Target, a putative bacterial 3-methyladenine DNA glycosylase: MSLALPAPALAPLLLGASLTVRGCTGRIVETEAYTPDDPASHSFPGPTRRNAAMFGPPGHAYVYRIYGLHWCLNVVGLPGHAVLIRALEPLSGLEAMQARRGPGKPLCKGPGMLAEALGITGADDARPFDSADFSLTLDPPEAYLTGTRIGITKAADWPLRFGLTGSRHLSRGF

Starting binder, a 75-residue miniprotein: MEWLRELLKQLSEEEAEKIMQKLHDKFGTDDFFEEVIETYATPYKSQEEYAENLYRIMKQLMEKFSEEDVLSALR

The site spans the target's Tyr64 to Cys72 stretch, including Tyr67 and Leu69. Around it lie the Pro39 to Pro45 loop, the Gly110 to Met113 segment, the basic residues Arg101 and Lys105, and the Ile150 to Lys154 loop. All structures and outcomes here are computed predictions about the interface, not measurements.

Each step applies swaps to the binder and compares the result with the best design so far.

## Step 1: positions 31 and 41

Binder Asp31, in helix 3, forms a salt bridge with target Lys105. Binder Ala41, in the following loop, touches target Pro111 and hydrogen-bonds through its backbone to target Tyr64. Is p.Asp31Asn/p.Ala41Met a predicted gain, loss or wash?

Prediction: A gain, and both swaps are carried forward.

Met41 loses that hydrogen bond but reaches target Ile66, His70 and Cys72 as well as Pro111. Asn31 has no steady partner, and binder Glu34 takes over target Lys105. The long, flexible methionine plausibly fills space that alanine leaves empty, though neither swap is tested alone.

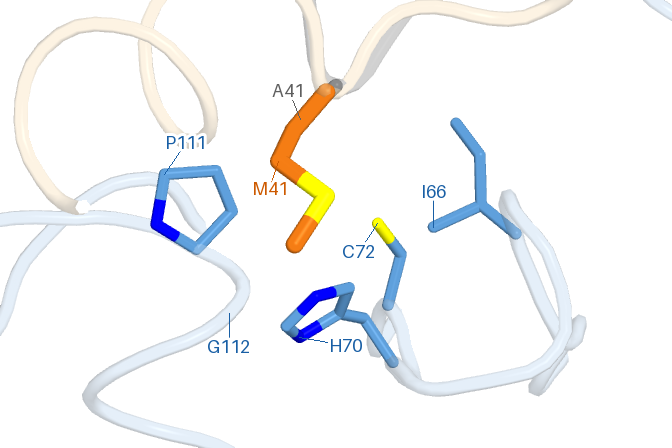
The p.Ala41Met swap, old side chain gray and new one orange, with target Ile66, His70, Cys72 and Pro111 in blue. Dashes in these pictures mark polar contacts in a single prediction; the text counts only contacts that most of the models share.

## Step 2: positions 39 and 40

In binder helix 3, Thr39 hydrogen-bonds to target Arg172, while Tyr40 rests against target Tyr67 and bonds to it through the backbone. Would predicted binding suffer with p.Thr39Asp/p.Tyr40His?

Prediction: No, it holds about steady. The swaps are not kept.

Asp39 forms a salt bridge with target Arg172 and touches Ile150, and His40 preserves both Tyr67 contacts. Trading one polar link for another may add little.

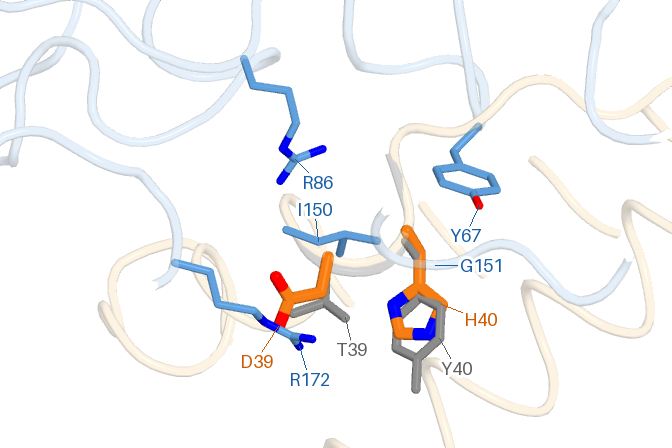
The p.Thr39Asp/p.Tyr40His swaps with target Tyr67, Ile150 and Arg172.

## Step 3: positions 29, 45 and 50

Binder loop residue Thr29 grazes target Lys105. Binder Lys45, also in a loop, bonds to the backbone of target Pro39 and lies against Ser41, His42, Phe44 and Pro45. Binder Tyr50, in helix 4, contacts target Tyr67. What is the predicted effect of p.Thr29Trp/p.Lys45Asp/p.Tyr50Phe on binding?

Prediction: Decline, and a steep one. The swaps are dropped.

No reliable binding arrangement emerges, so there are no new contacts to interpret. Replacing a well-packed lysine with a short acid is one suspect among three.

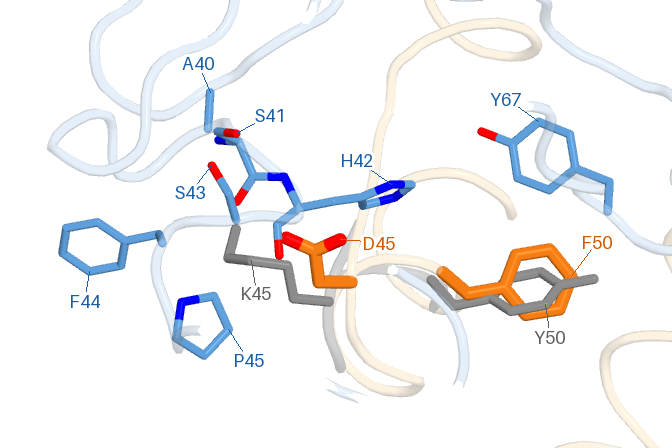
The p.Lys45Asp/p.Tyr50Phe swaps, laid onto the earlier design's pose, with target Ser41, His42, Phe44, Pro45 and Tyr67.

## Step 4: positions 40 and 49

Binder Tyr40 contacts target Tyr67, and binder Glu49, in helix 4, pairs with target Lys154. How does predicted affinity change with p.Tyr40Phe/p.Glu49Phe?

Prediction: It falls, so neither swap stays.

Phe40 retains the backbone bond to target Tyr67 but leans on Gly151 instead. Phe49 finds no lasting partner, and binder Gln21 loses contact with target Leu69. Exchanging a charge pair for an unused greasy ring may contribute.

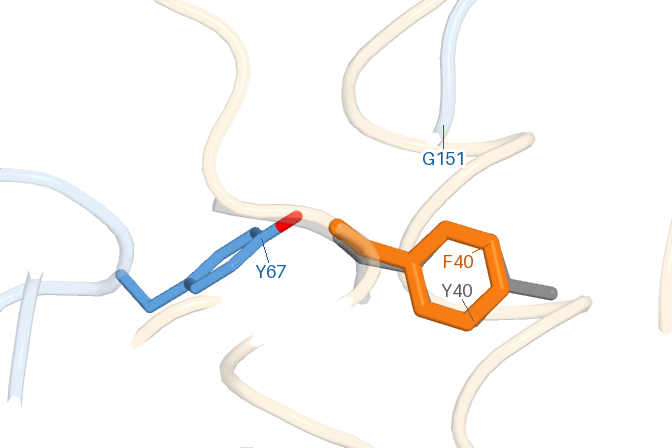
The p.Tyr40Phe swap with target Tyr67 and Gly151.

## Step 5: positions 13 and 56

Binder Glu13, in helix 2, forms a salt bridge with target Arg50. Binder Arg56, in helix 4, only brushes target Gly151 to Thr153. For p.Glu13Ser/p.Arg56Ile, should we expect a gain, loss or wash?

Prediction: A loss. The best design so far stands.

Neither new residue holds a target contact. Serine is uncharged and short, so the missing salt bridge is a plausible cause, although the arginine swap could also matter.

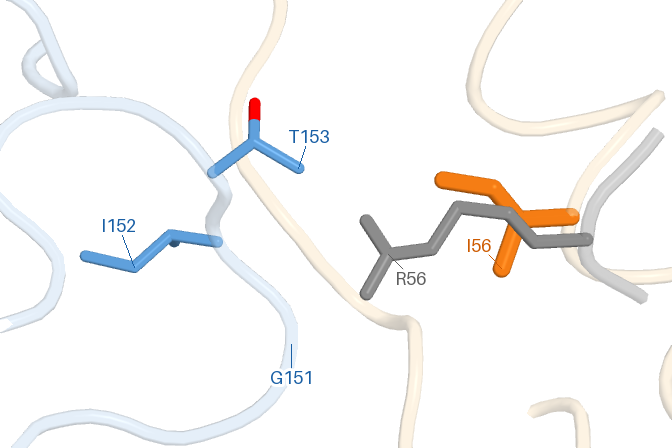
The p.Arg56Ile swap with target Gly151, Ile152 and Thr153.

## Step 6: positions 24, 38 and 45

Binder His24, in helix 2, touches target Leu69. Binder Glu38, in helix 3, lies along target Gly110 to Met113 and bonds to the backbone of Gly112 and Met113. Binder Lys45 sits against the target's Pro39 to Pro45 loop. Would p.His24Thr/p.Glu38Ile/p.Lys45Tyr hurt modelled binding?

Prediction: Yes, badly. All three are discarded.

Thr24 still touches target Leu69, but Ile38 keeps only Met113, and Tyr45 moves to Ile66. Links to target Lys154 and from binder Asn53 to target Tyr67 also vanish. Isoleucine's side chain cannot hydrogen-bond, which probably explains part of the drop.

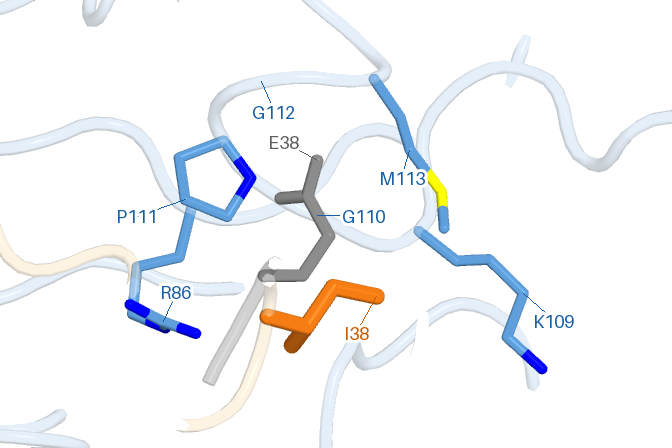
The p.Glu38Ile swap with target Gly110, Pro111, Gly112 and Met113.

## Step 7: positions 38 and 45

Binder Glu38 still holds the backbone of target Gly112 and Met113, and binder Lys45 that of target Pro39. Which verdict describes the computed binding effect of p.Glu38Gln/p.Lys45Asn?

Prediction: Improvement. Both swaps join the best design so far.

Gln38 preserves glutamate's contacts and adds a bond from its own backbone to target Arg86. Asn45 bonds to the backbone of target Ser41 and touches Pro45. Neutral amides may suit these spots because they can bond to backbone without burying a charge, but the credit cannot be divided.

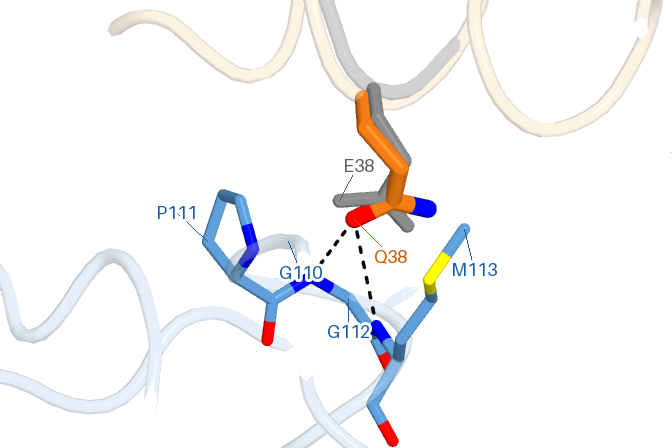
The p.Glu38Gln swap with target Gly110, Pro111, Gly112 and Met113.

## Step 8: positions 17, 34 and 45

Binder Glu17, in helix 2, rests on target Tyr67 and Gly68. Binder Glu34, in helix 3, pairs with target Arg101 and Lys105 but sits near the like-charged Glu116. Binder Asn45 bonds to target Ser41. What happens to predicted affinity with p.Glu17Thr/p.Glu34Pro/p.Asn45Gly?

Prediction: It falls sharply, and the swaps are set aside.

The binder has no dependable placement. Proline removes the charge and can disrupt a helix, while glycine removes a bonding side chain. Either could contribute, as could the threonine.

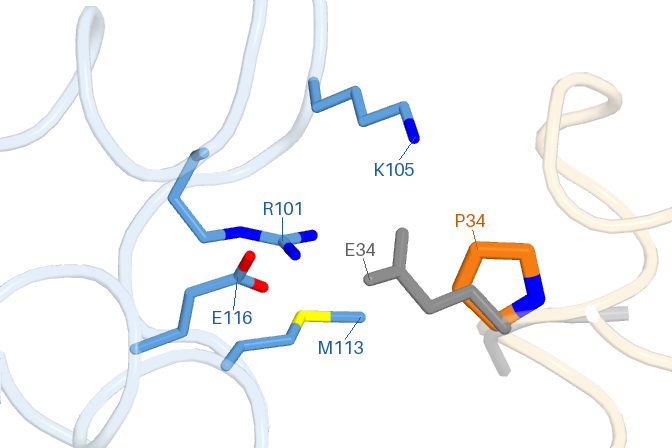
The p.Glu34Pro swap with target Arg101, Lys105, Met113 and Glu116.

## Step 9: positions 34, 40 and 42

Binder Glu34 bridges target Arg101 and Lys105, near Glu116. Binder Tyr40 bonds to target Tyr67 and now touches Gly151. Binder loop residue Thr42 lies against target Gly151 and Ile152. Is p.Glu34Asp/p.Tyr40His/p.Thr42Gly modelled as a gain, loss or wash?

Prediction: A gain. All three are carried forward.

Asp34 keeps both salt bridges, touches target Met113 and no longer crowds Glu116. His40 retains the backbone bond, and Gly42 makes only glancing contact. Binder Pro43 reaches target Ile152 and binder Asn31 bonds to target Gly104, while a few contacts lapse, including one to Arg172. The shorter acid may ease repulsion and glycine may let the loop settle, but no swap is isolated.

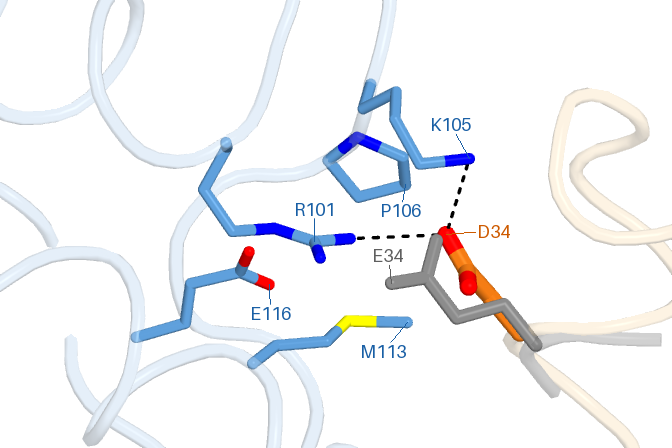
The p.Glu34Asp swap with target Arg101, Lys105, Met113 and Glu116.

## Step 10: positions 38 and 42

Binder Gln38 fits along target Gly110 to Met113, and binder Gly42 skims target Ile66 and Ile150 to Ile152. With p.Gln38Tyr/p.Gly42Asn, would binding be expected to suffer?

Prediction: Yes, severely. Neither swap is retained.

Tyr38 adds a hydrogen bond to target His70, and Asn42 bonds to target Glu32, Tyr34 and Ile150. Yet the binder shifts, and its Met20 and His40 lose target Tyr67 while its Met41 loses Ile66. The larger side chains seem to gain local contacts at the expense of overall fit.

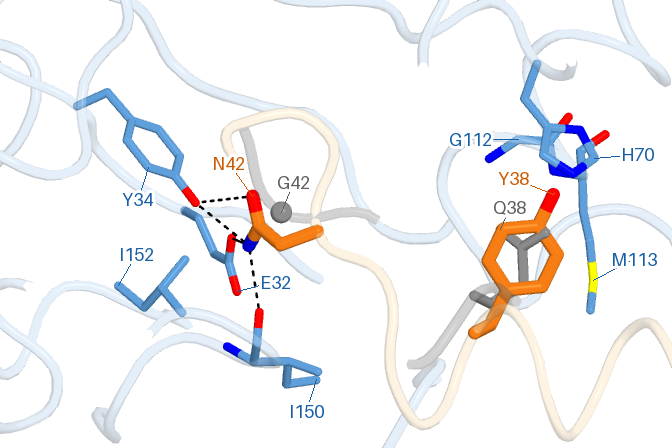
The p.Gln38Tyr/p.Gly42Asn swaps with target Glu32, Tyr34, His70, Gly112, Met113 and Ile150.

## Step 11: positions 32, 44 and 53

Binder Phe32, in helix 3, has no steady target contact. Binder loop residue Tyr44 touches target Ile66 and Tyr67 and bonds through its backbone to His42. Binder Asn53, in helix 4, touches and bonds to target Tyr67. What binding change is predicted for p.Phe32Ala/p.Tyr44Ile/p.Asn53Arg?

Prediction: None, or nearly so. The swaps are not adopted.

Ala32 stays out of contact, and Ile44 reproduces tyrosine's contacts. Arg53 keeps target Tyr67 and adds a bond to the Gly151 backbone, while binder Pro43 loses target Ile152. These changes may offset one another.

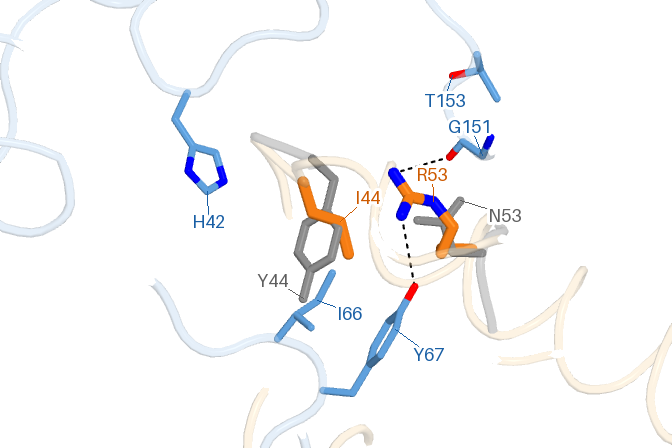
The p.Tyr44Ile/p.Asn53Arg swaps with target His42, Ile66, Tyr67 and Gly151.

## Step 12: positions 19 and 59

Binder Ile19, in helix 2, and Lys59, in helix 4, make no lasting target contact. How does predicted affinity respond to p.Ile19Val/p.Lys59Met?

Prediction: It stays about level, and the best design so far is unchanged.

Both replacements remain out of contact, which likely explains the result. A salt bridge between binder Glu49 and target Lys154 reappears without evident benefit.

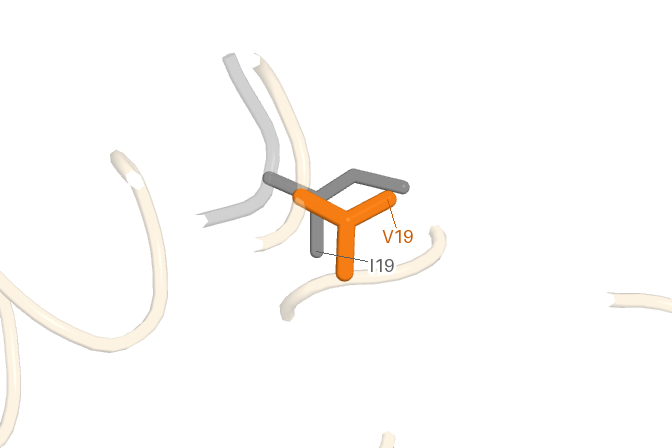
The p.Ile19Val swap, with no target residue close enough to be drawn.

## Step 13: positions 31, 43 and 49

Binder Asn31 bonds to the backbone of target Gly104. Binder loop residue Pro43 nestles against target Tyr34, His42 and Ile152, and binder Glu49 grazes target Thr153 and Lys154. Does p.Asn31Gln/p.Pro43Tyr/p.Glu49Pro bring a computed gain, loss or wash?

Prediction: A large loss, so the swaps are left behind.

Gln31 and Pro49 have no steady partners. Tyr43 reaches further, to target Tyr64, Asn74 and Leu84 among others, and the binder shifts. The bulky ring may displace it, or the new proline may disturb helix 4.

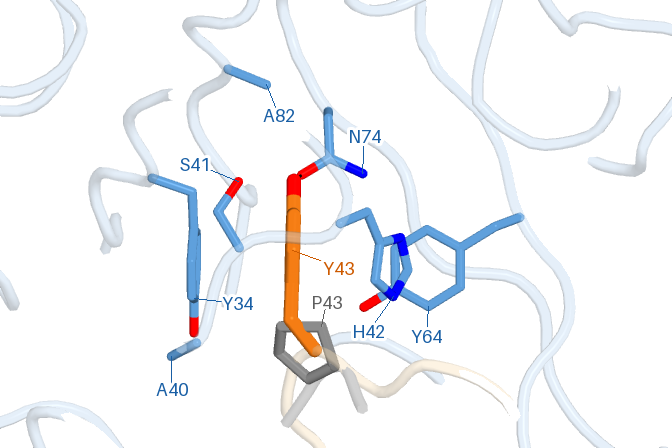
The p.Pro43Tyr swap with target Tyr34, Ser41, His42, Tyr64 and Asn74.

## Step 14: positions 21, 44 and 53

Binder Gln21, in helix 2, just reaches target Leu69, while binder Tyr44 and Asn53 both contact target Tyr67. Would p.Gln21Lys/p.Tyr44Ile/p.Asn53Arg weaken predicted binding?

Prediction: No, it remains much the same. The swaps are not taken up.

Lys21 is as marginal as glutamine. Ile44 keeps its packing and adds a backbone bond to target Arg50. Arg53 still touches target Tyr67 but bonds to Gly151 instead. Lost packing on target Leu69 and Ile152 may balance the additions.

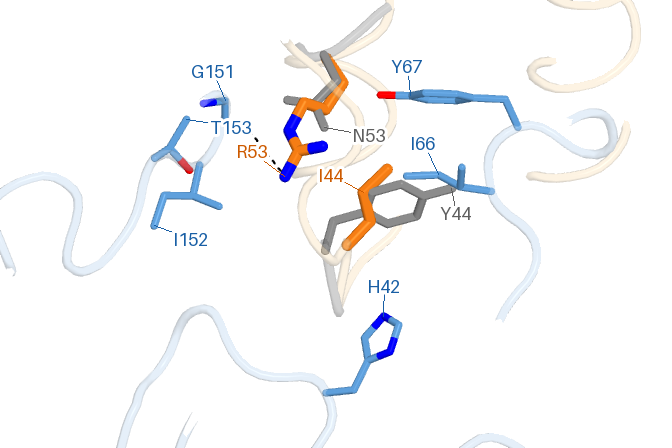
The p.Tyr44Ile/p.Asn53Arg swaps with target His42, Ile66, Tyr67, Gly151 and Ile152.

## Step 15: positions 44 and 53

Binder Tyr44 contacts target His42, Ile66 and Tyr67, and binder Asn53 bonds to that same Tyr67. What verdict sums up the modelled binding change for p.Tyr44Ile/p.Asn53Arg alone?

Prediction: None to speak of. The pair is not kept.

Ile44 and Arg53 make the same contacts as in step 14, and binder Pro43 again loses target Ile152. The pair appears neutral in itself, perhaps because both residues still cover target Tyr67.

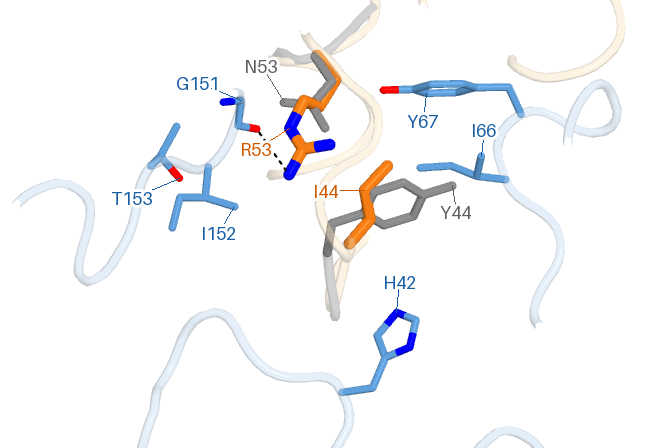
The p.Tyr44Ile/p.Asn53Arg swaps with target His42, Ile66, Tyr67, Gly151 and Thr153.

## The resulting design

The overall best comes from step 9 and carries p.Asp31Asn/p.Glu34Asp/p.Glu38Gln/p.Tyr40His/p.Ala41Met/p.Thr42Gly/p.Lys45Asn. It is predicted to bind far better than the start, with a confidently modelled interface.

Final sequence: MEWLRELLKQLSEEEAEKIMQKLHDKFGTDNFFDEVIQTHMGPYNSQEEYAENLYRIMKQLMEKFSEEDVLSALR

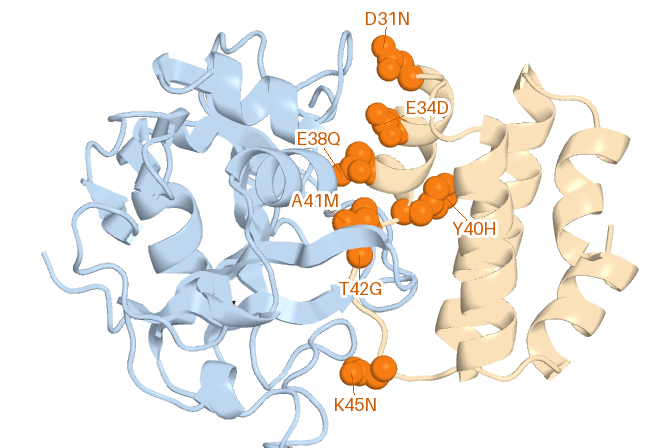
The final complex, target pale blue and binder pale orange, with side chains that differ from the start as orange spheres.

## What this target wants

Because the swaps come in groups, preferences at single positions are inferences. The predictions favor surrounding target Tyr67 with binder residues 17, 20, 44, 50, 53 and 57, with Met20 and His24 covering target Leu69. Binder position 40 supplies a backbone bond, whether it is tyrosine or histidine, and Ile44 with Arg53 is tolerated.

In the binder's central stretch, the predictions favor a short acid at 34 for target Arg101 and Lys105, glutamine at 38 for the target's Gly112 and Met113 backbone, and flexible, hydrophobic methionine at 41. They also favor compact residues at 42 and 43, and asparagines at 31 and 45 that bond to target backbone.

They disfavor combinations that put proline into binder helices, isoleucine or tyrosine at 38, tyrosine at 43, or aspartate, tyrosine or glycine at 45. Removing the acid at 13 or 49 also accompanies predicted losses. Above all, they disfavor extra contacts that come with a shift of the whole binder.